Biochemist: The target is a phage gp6-like head-tail connector protein from Oscillospiraceae, possibly just one domain of it.
Target sequence: MAELIDQAIAYARVEEDKEAVRPIFDAAENYIINAIEQKDKAENEKNPIFCLAVEMLFAHWYDNRGAVGETGTLPFGLQSLIAQLTYSTPSAAQEGTEGI
Starting antibody Fv, heavy then light chain, each numbered sequentially: VH: EVQLVESGPALVKPTQTLTLTCSFSGFSVSTSGVGISWIRQPPGKALEWLALISLNPDSNYITYSSSLKTRLTISKDTSKSQVVLTMTNMDPVDTATYYCARTVLLLEFLEKVPDLWGRGTLVTVSS VL: QPVLTQPPSASGTPGQRVTISCSGSSSNIGFQTVSWYQQVPGTAPKLLIYGNNKRPSGVPDRFSGSKSATSASLAISGLQSEDEADYYCAANDLNQNFAWVFGGGTKLTVL

Predicted structure:
Amino acid sequence: MAELIDQAIAYARVEEDKEAVRPIFDAAENYIINAIEQKDKAENEKNPIFCLAVEMLFAHWYDNRGAVGETGTLPFGLQSLIAQLTYSTPSAAQEGTEGI
Amino acid sequence: EVQLVESGPALVKPTQTLTLTCSFSGFSVSTSGVGISWIRQPPGKALEWLALISLNPDSNYITYSSSLKTRLTISKDTSKSQVVLTMTNMDPVDTATYYCARTVLLLEFLEKVPDLWGRGTLVTVSS
Amino acid sequence: QPVLTQPPSASGTPGQRVTISCSGSSSNIGFQTVSWYQQVPGTAPKLLIYGNNKRPSGVPDRFSGSKSATSASLAISGLQSEDEADYYCAANDLNQNFAWVFGGGTKLTVL
Repeated sequence: MAELIDQAIAYARVEEDKEAVRPIFDAAENYIINAIEQKDKAENEKNPIFCLAVEMLFAHWYDNRGAVGETGTLPFGLQSLIAQLTYSTPSAAQEGTEGI
Repeated sequence: EVQLVESGPALVKPTQTLTLTCSFSGFSVSTSGVGISWIRQPPGKALEWLALISLNPDSNYITYSSSLKTRLTISKDTSKSQVVLTMTNMDPVDTATYYCARTVLLLEFLEKVPDLWGRGTLVTVSS
Repeated sequence: QPVLTQPPSASGTPGQRVTISCSGSSSNIGFQTVSWYQQVPGTAPKLLIYGNNKRPSGVPDRFSGSKSATSASLAISGLQSEDEADYYCAANDLNQNFAWVFGGGTKLTVL
């Protein structure tokens, strides 16, 4: 499996070396983890909604490197992905328990 | 109506353990991103954040102040609508008003904000 | 020592405009939004501004916030005697696992 950073690089069409953009990727990943309150990296990386949210934020900050954080503006649509993650967050067994 | 009420001892001796309870009501706890923060304020000094716990029953998300994490434990009992903060090895410098505050995730910014605060409880640490 | 730096005091007369500054770093104000709290002496803090410049319901529009780079500003126009309070800026800090950091507070006196 490709690491999430490699997927983010492909998504954003990054031309620099991976390590040059790793700080931007780490910031984007941590930002999403804090918002959804799920620290389990392996479980998060199995969730395609989580992966897309990280990729979108990474691409946004990569494309706007000089303006990162200046306005607090986030990619359009990211709110919807986070809302889905917060109702479907892969915490303990609760997200898959509607069958009981 | 949202309410948050702090309770605990007004006086604690040095080295003792402080236990504070936040009793909350008037808002839903079923969604992720709603939590309780503890913040303290020494007399005449600035606010200091201590800890955050998610109120979502399906979440174990907790964060602590890095400088105090070895002394802090936060827990919840959502069936009783309570959050409990424990702080070990109290010292006179820990004298402060302790607040609990509802903390909400703002989806526009993906940031958490303490939006409503309890009245606070003064804890004095003295022999 | 507070992570965010504010002037310890400010003053004005009724009707004037007063600004309160807040200086931080790239890991807090430079990256995250700024909130402002009003604390009337003897009471709990009250959220005054969030998201850099947004007001909660019930906060008068004479309060406004702004942010540029790693600094933020709270402006109070049409100053009134009830605005006498302590004012704190706050933000999350990415380098501290999104811990909240506060300014040292500014005591506003209305003459």
No measured affinity supports any binding call here; structures and outcomes alike are computed. Step one is heavy K112F, in CDR-H3. K112 hydrogen-bonds to the backbone of target N34, lies against N34 and forms a salt bridge with target E37. What's the predicted binding outcome of K112F?

Structural biologist: A large predicted reduction, so the starting design stays the reference. The model gives no reliable placement for F112, so its new contacts can't be read. A likely reason is charge: phenylalanine cannot form a salt bridge with E37.

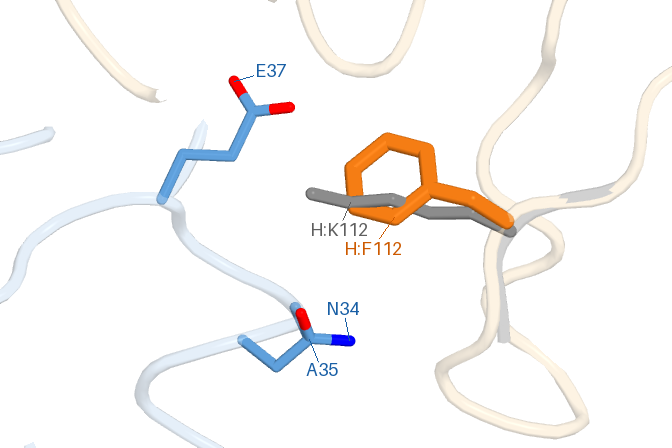
Close-up of heavy K112F, laid onto the earlier design's pose, with the old side chain in gray, the new one in orange and target residues N34, A35 and E37 in blue. In every panel, a dashed line is a polar contact in that particular model; some don't hold up in repeat predictions, and the text doesn't count them.

Biochemist: Next is heavy S54I, in CDR-H2. S54 hydrogen-bonds to target E37. Is binding to the target predicted to be preserved in the S54I variant?

Structural biologist: No, it's predicted to be reduced, and the reference is unchanged. Again the variant's pose is too uncertain to describe contacts. Isoleucine has a nonpolar side chain that can't hydrogen-bond to E37, which probably matters beside a charged residue.

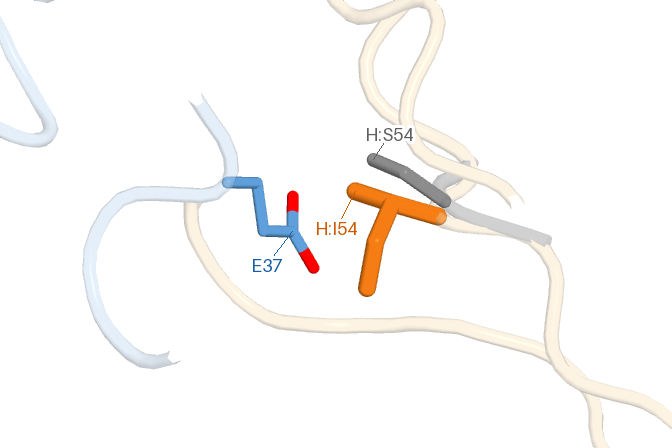
Close-up of heavy S54I, laid onto the earlier design's pose, with target residue E37.

Biochemist: Now the light chain: S57Y, in CDR-L2. S57 has no steady contact with the target. Does S57Y improve predicted binding, or is it a liability?

Structural biologist: It improves predicted binding, and the S57Y design becomes the reference. Y57 itself only comes near target T97 and G99. The pose shifts, though, and heavy V104, L106 and V113 now rest against target I100. Those added nonpolar contacts may explain the predicted gain better than the tyrosine's own slight ones.

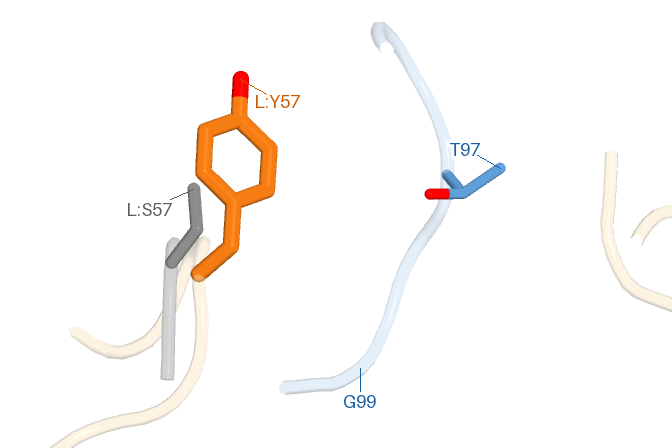
Close-up of light S57Y, with the old binder laid onto the new pose and target residues T97 and G99 shown.

Biochemist: Back to heavy K112, this time K112R. The lysine still bonds to the N34 backbone, lies against N34 and pairs with E37. What's the predicted binding outcome of K112R?

Structural biologist: A predicted reduction, so the reference stays as it was. R112 keeps the hydrogen bond to the N34 backbone and the salt bridge with E37, but loses its packing against N34. Elsewhere, heavy T31 meets target S91 and heavy S59 hydrogen-bonds to E37, while V104 loses I100 and L110 loses target A35. Positive charge alone therefore seems insufficient here; arginine's different size and shape may suit the site less well.

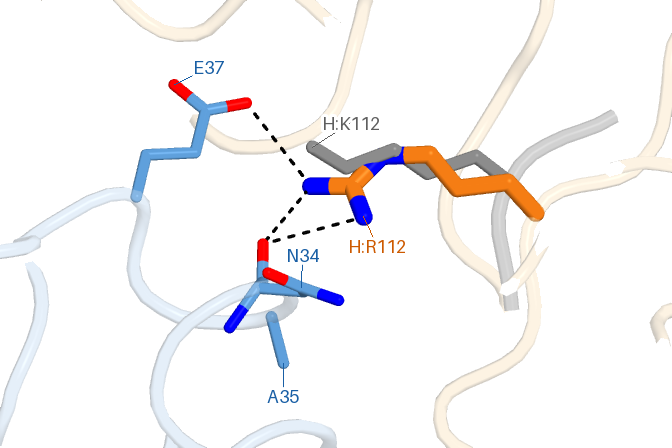
Close-up of heavy K112R, with target residues N34, A35 and E37.

Biochemist: Heavy L110F is next, also in CDR-H3. L110 sits among target Y31, A35, L74, L78 and I82. Is binding predicted to be preserved with L110F?

Structural biologist: No, it's predicted to be greatly reduced, and the reference holds. No dependable pose emerges for F110. Both side chains are nonpolar, so size is the likelier problem: the larger ring may not fit where leucine does.

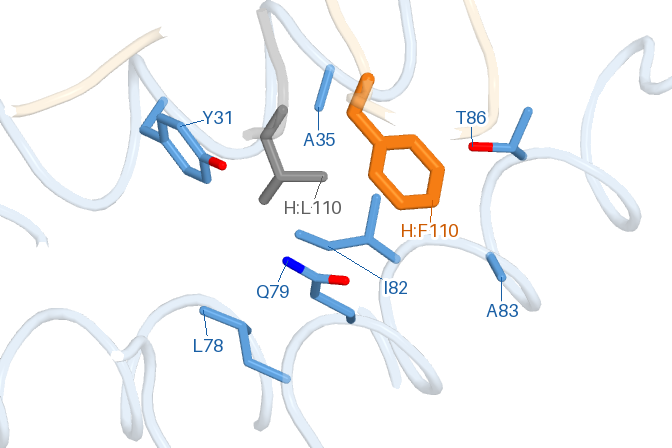
Close-up of heavy L110F, with target residues Y31, A35, L78, Q79, I82, A83 and T86.

Biochemist: What about its CDR-H3 neighbor, in heavy L105F? L105 makes a nonpolar contact with target A35. Does L105F improve predicted binding, or is it a liability?

Structural biologist: It's a predicted liability, so the reference remains. F105 keeps A35 and adds target I82, but the pose shifts. Heavy K112 now lies against E37 instead of N34, and L110 loses A35. The bulkier ring may gain its own contact at its neighbors' expense.

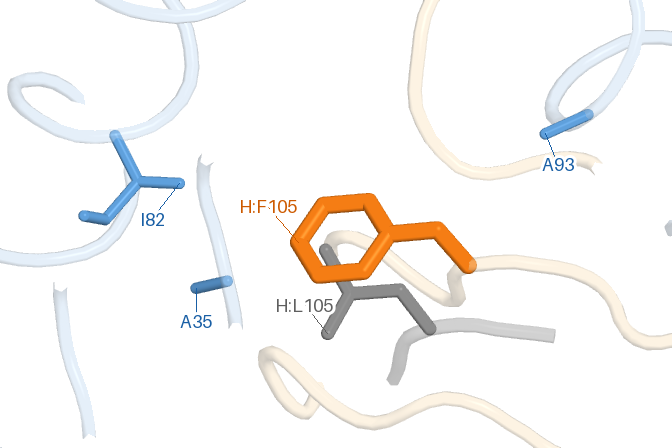
Close-up of heavy L105F, with target residues A35, I82 and A93.

Biochemist: The next substitution is heavy S59N, in CDR-H2. S59 makes only marginal contact with target E37. What's the predicted binding outcome of S59N?

Structural biologist: A predicted improvement, and S59N is carried into the new reference. N59 forms a hydrogen bond to E37. Asparagine's longer polar side chain probably reaches the glutamate better than serine's.

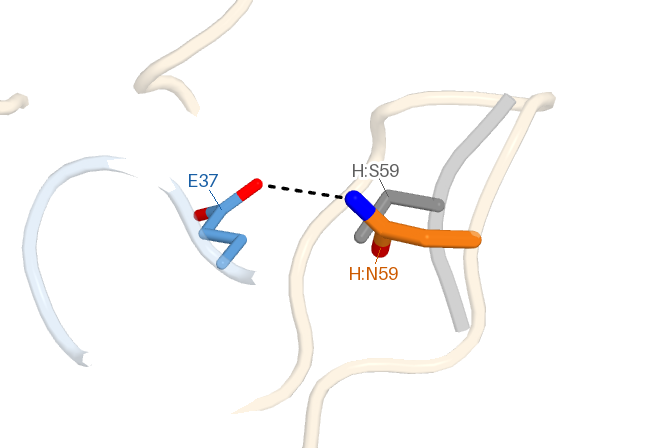
Close-up of heavy S59N, with target residue E37.

Biochemist: This step combines three substitutions: heavy F109H in CDR-H3, light Y57F in CDR-L2 and light F98P in CDR-L3. The backbone of F109 hydrogen-bonds to target Y31. Y57 lies loosely near G96, T97 and G99, and F98 sits against N30, Y31 and N34. Is binding predicted to be preserved in the triple variant?

Structural biologist: Yes, essentially preserved, but with no improvement to carry forward. H109 keeps the backbone bond to Y31, and its side chain hydrogen-bonds to the G72 backbone and touches G72. F57 has no steady contact, and P98 stays only loosely near N34. Light Q32 gains a hydrogen bond to Y31. Gains and losses may offset one another, but the individual effects can't be separated.

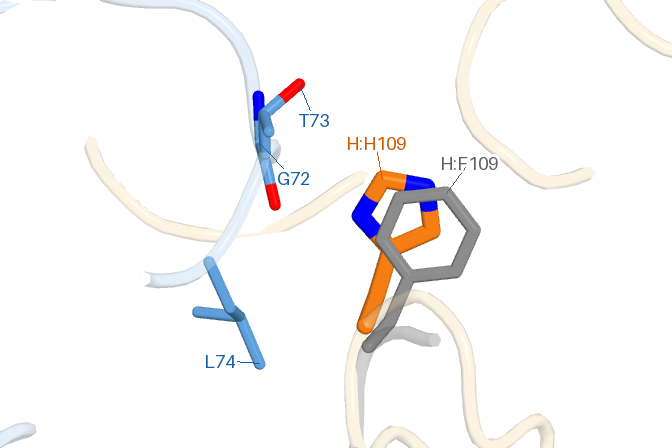
Close-up of heavy F109H, with target residues G72, T73 and L74.

Biochemist: Another triple, all heavy: G33I in CDR-H1, S54A in CDR-H2 and R102Y in CDR-H3. G33 is just within reach of target E37, S54 hydrogen-bonds to E37, and R102 hydrogen-bonds to the backbone of target E98. Does this combination improve predicted binding, or is it a liability?

Structural biologist: It's a large predicted liability, and the reference stays put. The modelled pose is too unsure to list new contacts. Alanine can't replace serine's side-chain hydrogen bond to E37, which may contribute, but the combination doesn't show how much each substitution costs.

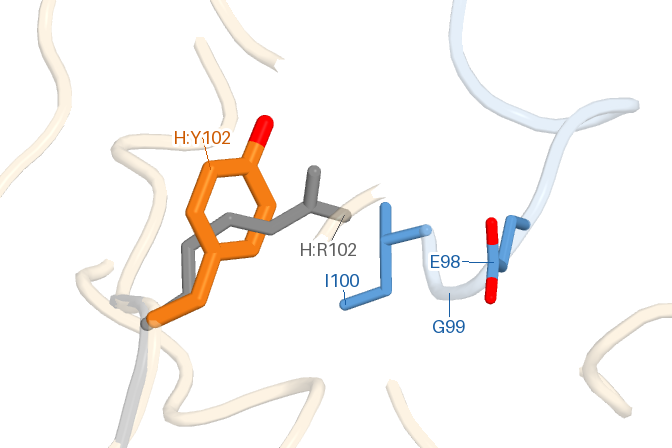
Close-up of heavy R102Y, laid onto the earlier design's pose, with target residues E98, G99 and I100.

Biochemist: A single light-chain substitution now: N92Q, in CDR-L3. N92 has no steady target contact. What's the predicted binding outcome of N92Q?

Structural biologist: A predicted reduction, so N92 remains in the reference. Q92 merely approaches target N34. On the heavy chain, L106 and V113 lose their packing against I100, and D115 loses its hydrogen bond to the I100 backbone. Those losses fit the predicted drop, but the contacts don't explain why this substitution would cause them.

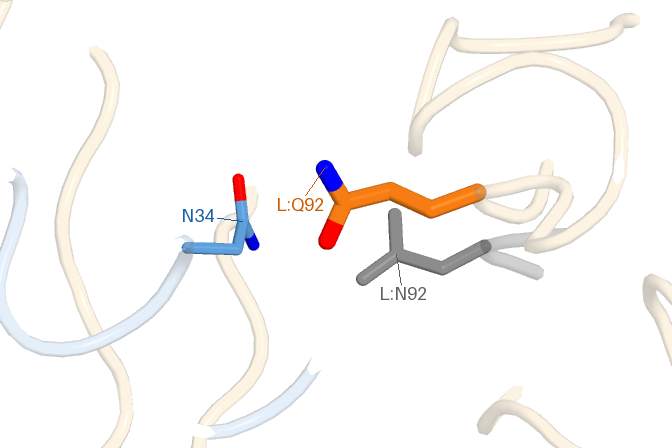
Close-up of light N92Q, with target residue N34.

Biochemist: Heavy position 54 returns, as S54N. The serine hydrogen-bonds to target E37. Is binding predicted to be preserved in the S54N variant?

Structural biologist: Preserved and improved, by prediction, so S54N joins the reference. N54 keeps the hydrogen bond and also lies against E37. Heavy N59 now bonds to the E37 backbone rather than its side chain, S32 meets target T86, and F109 meets G72. The larger polar side chain probably covers E37 better while still hydrogen-bonding.

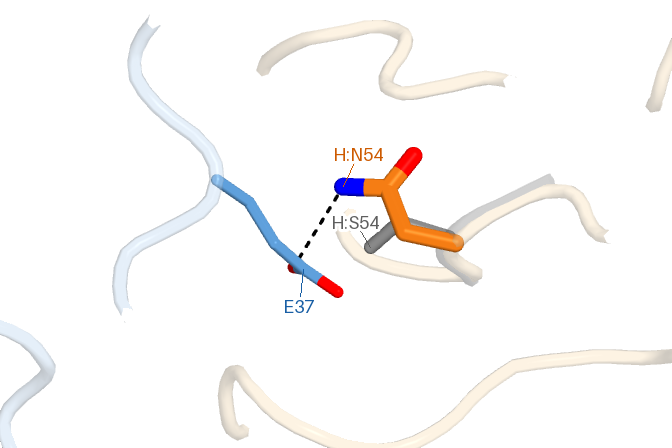
Close-up of heavy S54N, with target residue E37.

Biochemist: Three heavy CDR-H3 leucines change together: L105I, L110A and L116F. L105 contacts target A35. L110 lies against Y31, A35, L74, L78 and I82, with a backbone hydrogen bond to Y31. L116 rests on E98 and G99. Does the set improve predicted binding, or is it a liability?

Structural biologist: It's a predicted liability, and the reference is kept. I105 still meets A35, but A110 retains only its packing against Y31, and F116 has no steady contact. V104 and V113 also lose I100, despite new contacts from E108 to T73 and L74. Alanine's small side chain probably leaves much of L110's nonpolar site unfilled, though no single substitution can be blamed.

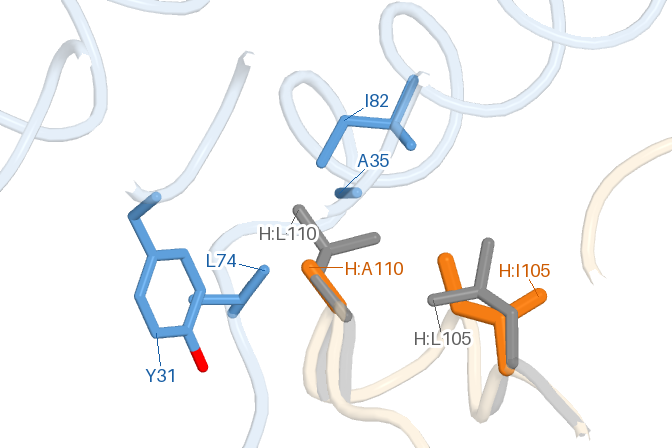
Close-up of heavy L110A and L105I, with the old binder laid onto the new pose and target residues Y31, A35, L74 and I82 shown.

Biochemist: L110F comes up again, now against a reference that also carries S59N and S54N. L110 still touches the five residues just listed and makes its backbone hydrogen bond to Y31. What's the predicted binding outcome this time?

Structural biologist: A large predicted reduction again, with no change of reference. This time the pose can be read: F110 touches Y31, A35, L74, Q79 and I82, but loses L78 and the backbone bond to Y31. The pose shifts, and S32, L105 and L107 lose contacts with T86, A35 and I82 respectively. That again fits a ring too large for this site.

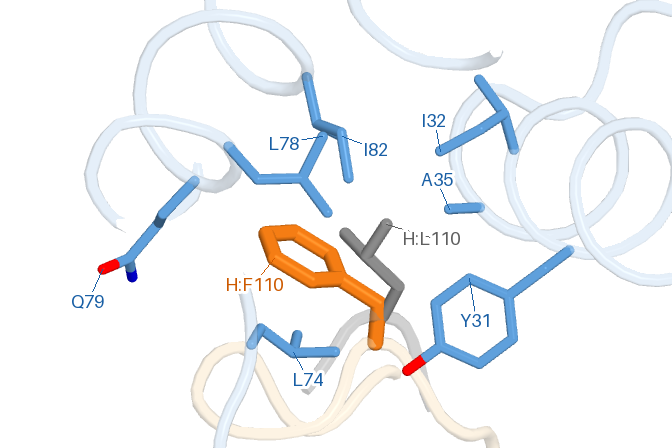
Close-up of heavy L110F in the later reference, with target residues Y31, I32, A35, L74, L78, Q79 and I82.

Biochemist: Then heavy F109Y. F109 lies against target G72, and its backbone hydrogen-bonds to Y31. Is binding predicted to be preserved in the F109Y variant?

Structural biologist: Yes, essentially preserved, so the reference doesn't change. Y109 keeps both contacts, while heavy S32 gains a hydrogen bond to the T86 backbone. The two aromatic side chains are similar in size, and the extra hydroxyl finds no new target partner.

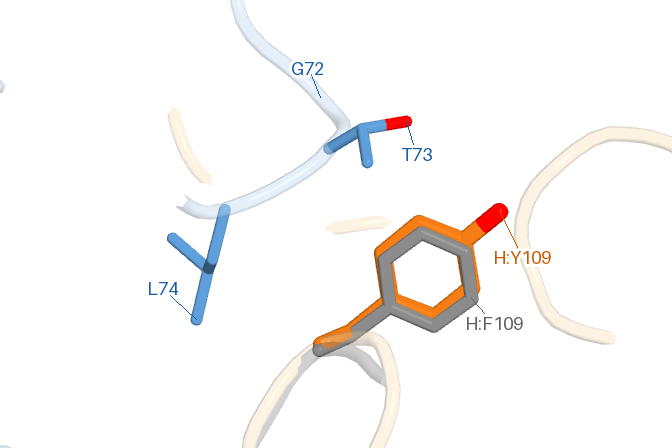
Close-up of heavy F109Y, with target residues G72, T73 and L74.

Biochemist: Three more CDR-H3 substitutions arrive together: heavy L106E, L107W and E111R. L106 sits against target I100, L107 against I82, A83 and P90, and E111 only skims Y31. Does this triple improve predicted binding, or is it a liability?

Structural biologist: It improves predicted binding, and all three enter the reference. E106 still contacts I100. W107 keeps its partners and adds S88 and S91. R111 lies against Y31 and hydrogen-bonds to N34 and the Y31 backbone. Heavy L110 gains Q79 but loses Y31 and A35, and L105 loses A35. Tryptophan's broad surface and arginine's polar reach may both help, but their shares, and E106's, remain unresolved.

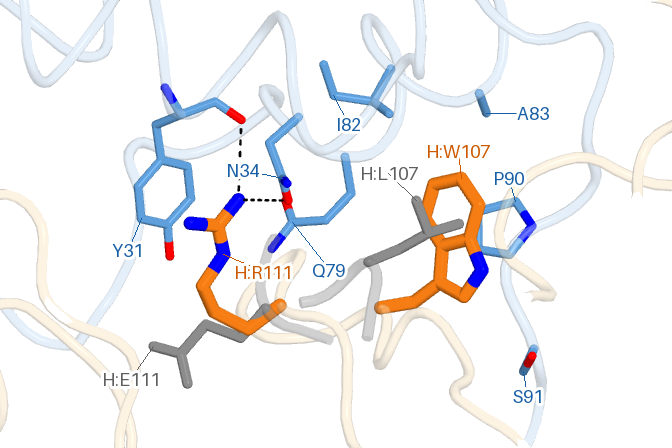
Close-up of heavy L107W and E111R, with target residues Y31, N34, Q79, I82, A83, P90 and S91.

Biochemist: On the light chain, consider F98L in CDR-L3. F98 contacts target N30, Y31 and N34. What's the predicted binding outcome of F98L?

Structural biologist: No meaningful predicted shift, so F98 stays in the reference. L98 keeps N30 and N34 but loses Y31. Light Y57 gains T97, while heavy W107 loses S91. Leucine probably supplies enough nonpolar surface to hold most of the site.

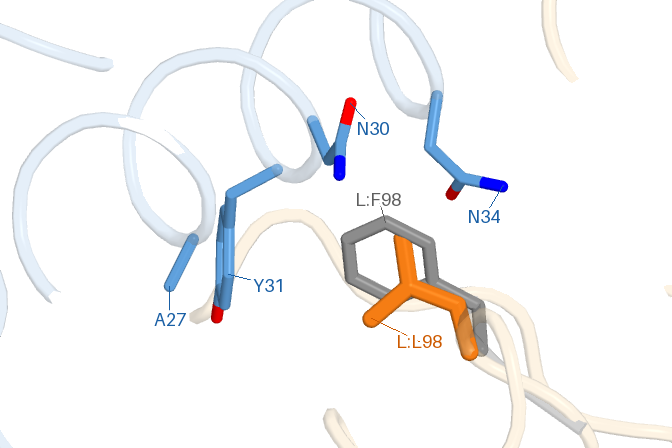
Close-up of light F98L, with target residues A27, N30, Y31 and N34.

Biochemist: Which design is the overall best, and what does it carry?

Structural biologist: The reference from the L106E, L107W and E111R step. It also carries heavy S54N and S59N and light S57Y, and its predicted binding is far better than the start's.
Final design, heavy then light chain: VH: EVQLVESGPALVKPTQTLTLTCSFSGFSVSTSGVGISWIRQPPGKALEWLALINLNPDNNYITYSSSLKTRLTISKDTSKSQVVLTMTNMDPVDTATYYCARTVLEWEFLRKVPDLWGRGTLVTVSS VL: QPVLTQPPSASGTPGQRVTISCSGSSSNIGFQTVSWYQQVPGTAPKLLIYGNNKRPYGVPDRFSGSKSATSASLAISGLQSEDEADYYCAANDLNQNFAWVFGGGTKLTVL

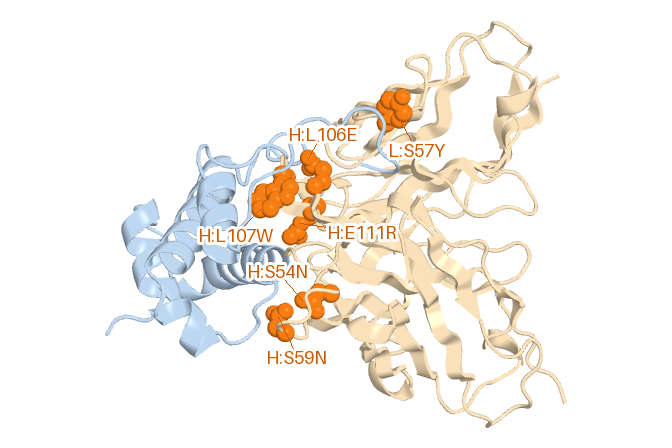
The whole final complex, with the target in pale blue, the binder in pale orange and the side chains that differ from the start as orange spheres.

Biochemist: So what does this target want from a binder?

Structural biologist: Around target E37 and N34, the predictions favor lysine at heavy 112: phenylalanine loses the charge, and even arginine falls short. At heavy 54 and 59, they favor asparagine, a polar side chain long enough to engage E37. Isoleucine at 54 is unfavorable.

Biochemist: And the nonpolar surface?

Structural biologist: Heavy L110 fills a site lined by L74, L78, Q79 and I82. Phenylalanine there is strongly disfavored in both references, and alanine appears only in a losing combination. Heavy L105 is also better left alone than enlarged to phenylalanine. Nearby, W107 and R111 belong to a favorable set, but neither is proven alone. Heavy 109 tolerates tyrosine, perhaps because its backbone makes the bond to Y31.

Biochemist: What about the target's tail and the light chain?

Structural biologist: At the tail, heavy V104 and V113 offer nonpolar contact to I100, while R102 and D115 hydrogen-bond to the backbones of E98 and I100. Light Y57 is favored over serine, N92 over glutamine, and position 98 accepts phenylalanine or leucine. Overall, the predictions favor matching E37 with charge or hydrogen bonds, fitting the nonpolar site without overfilling it, and avoiding changes that disturb the tail contacts.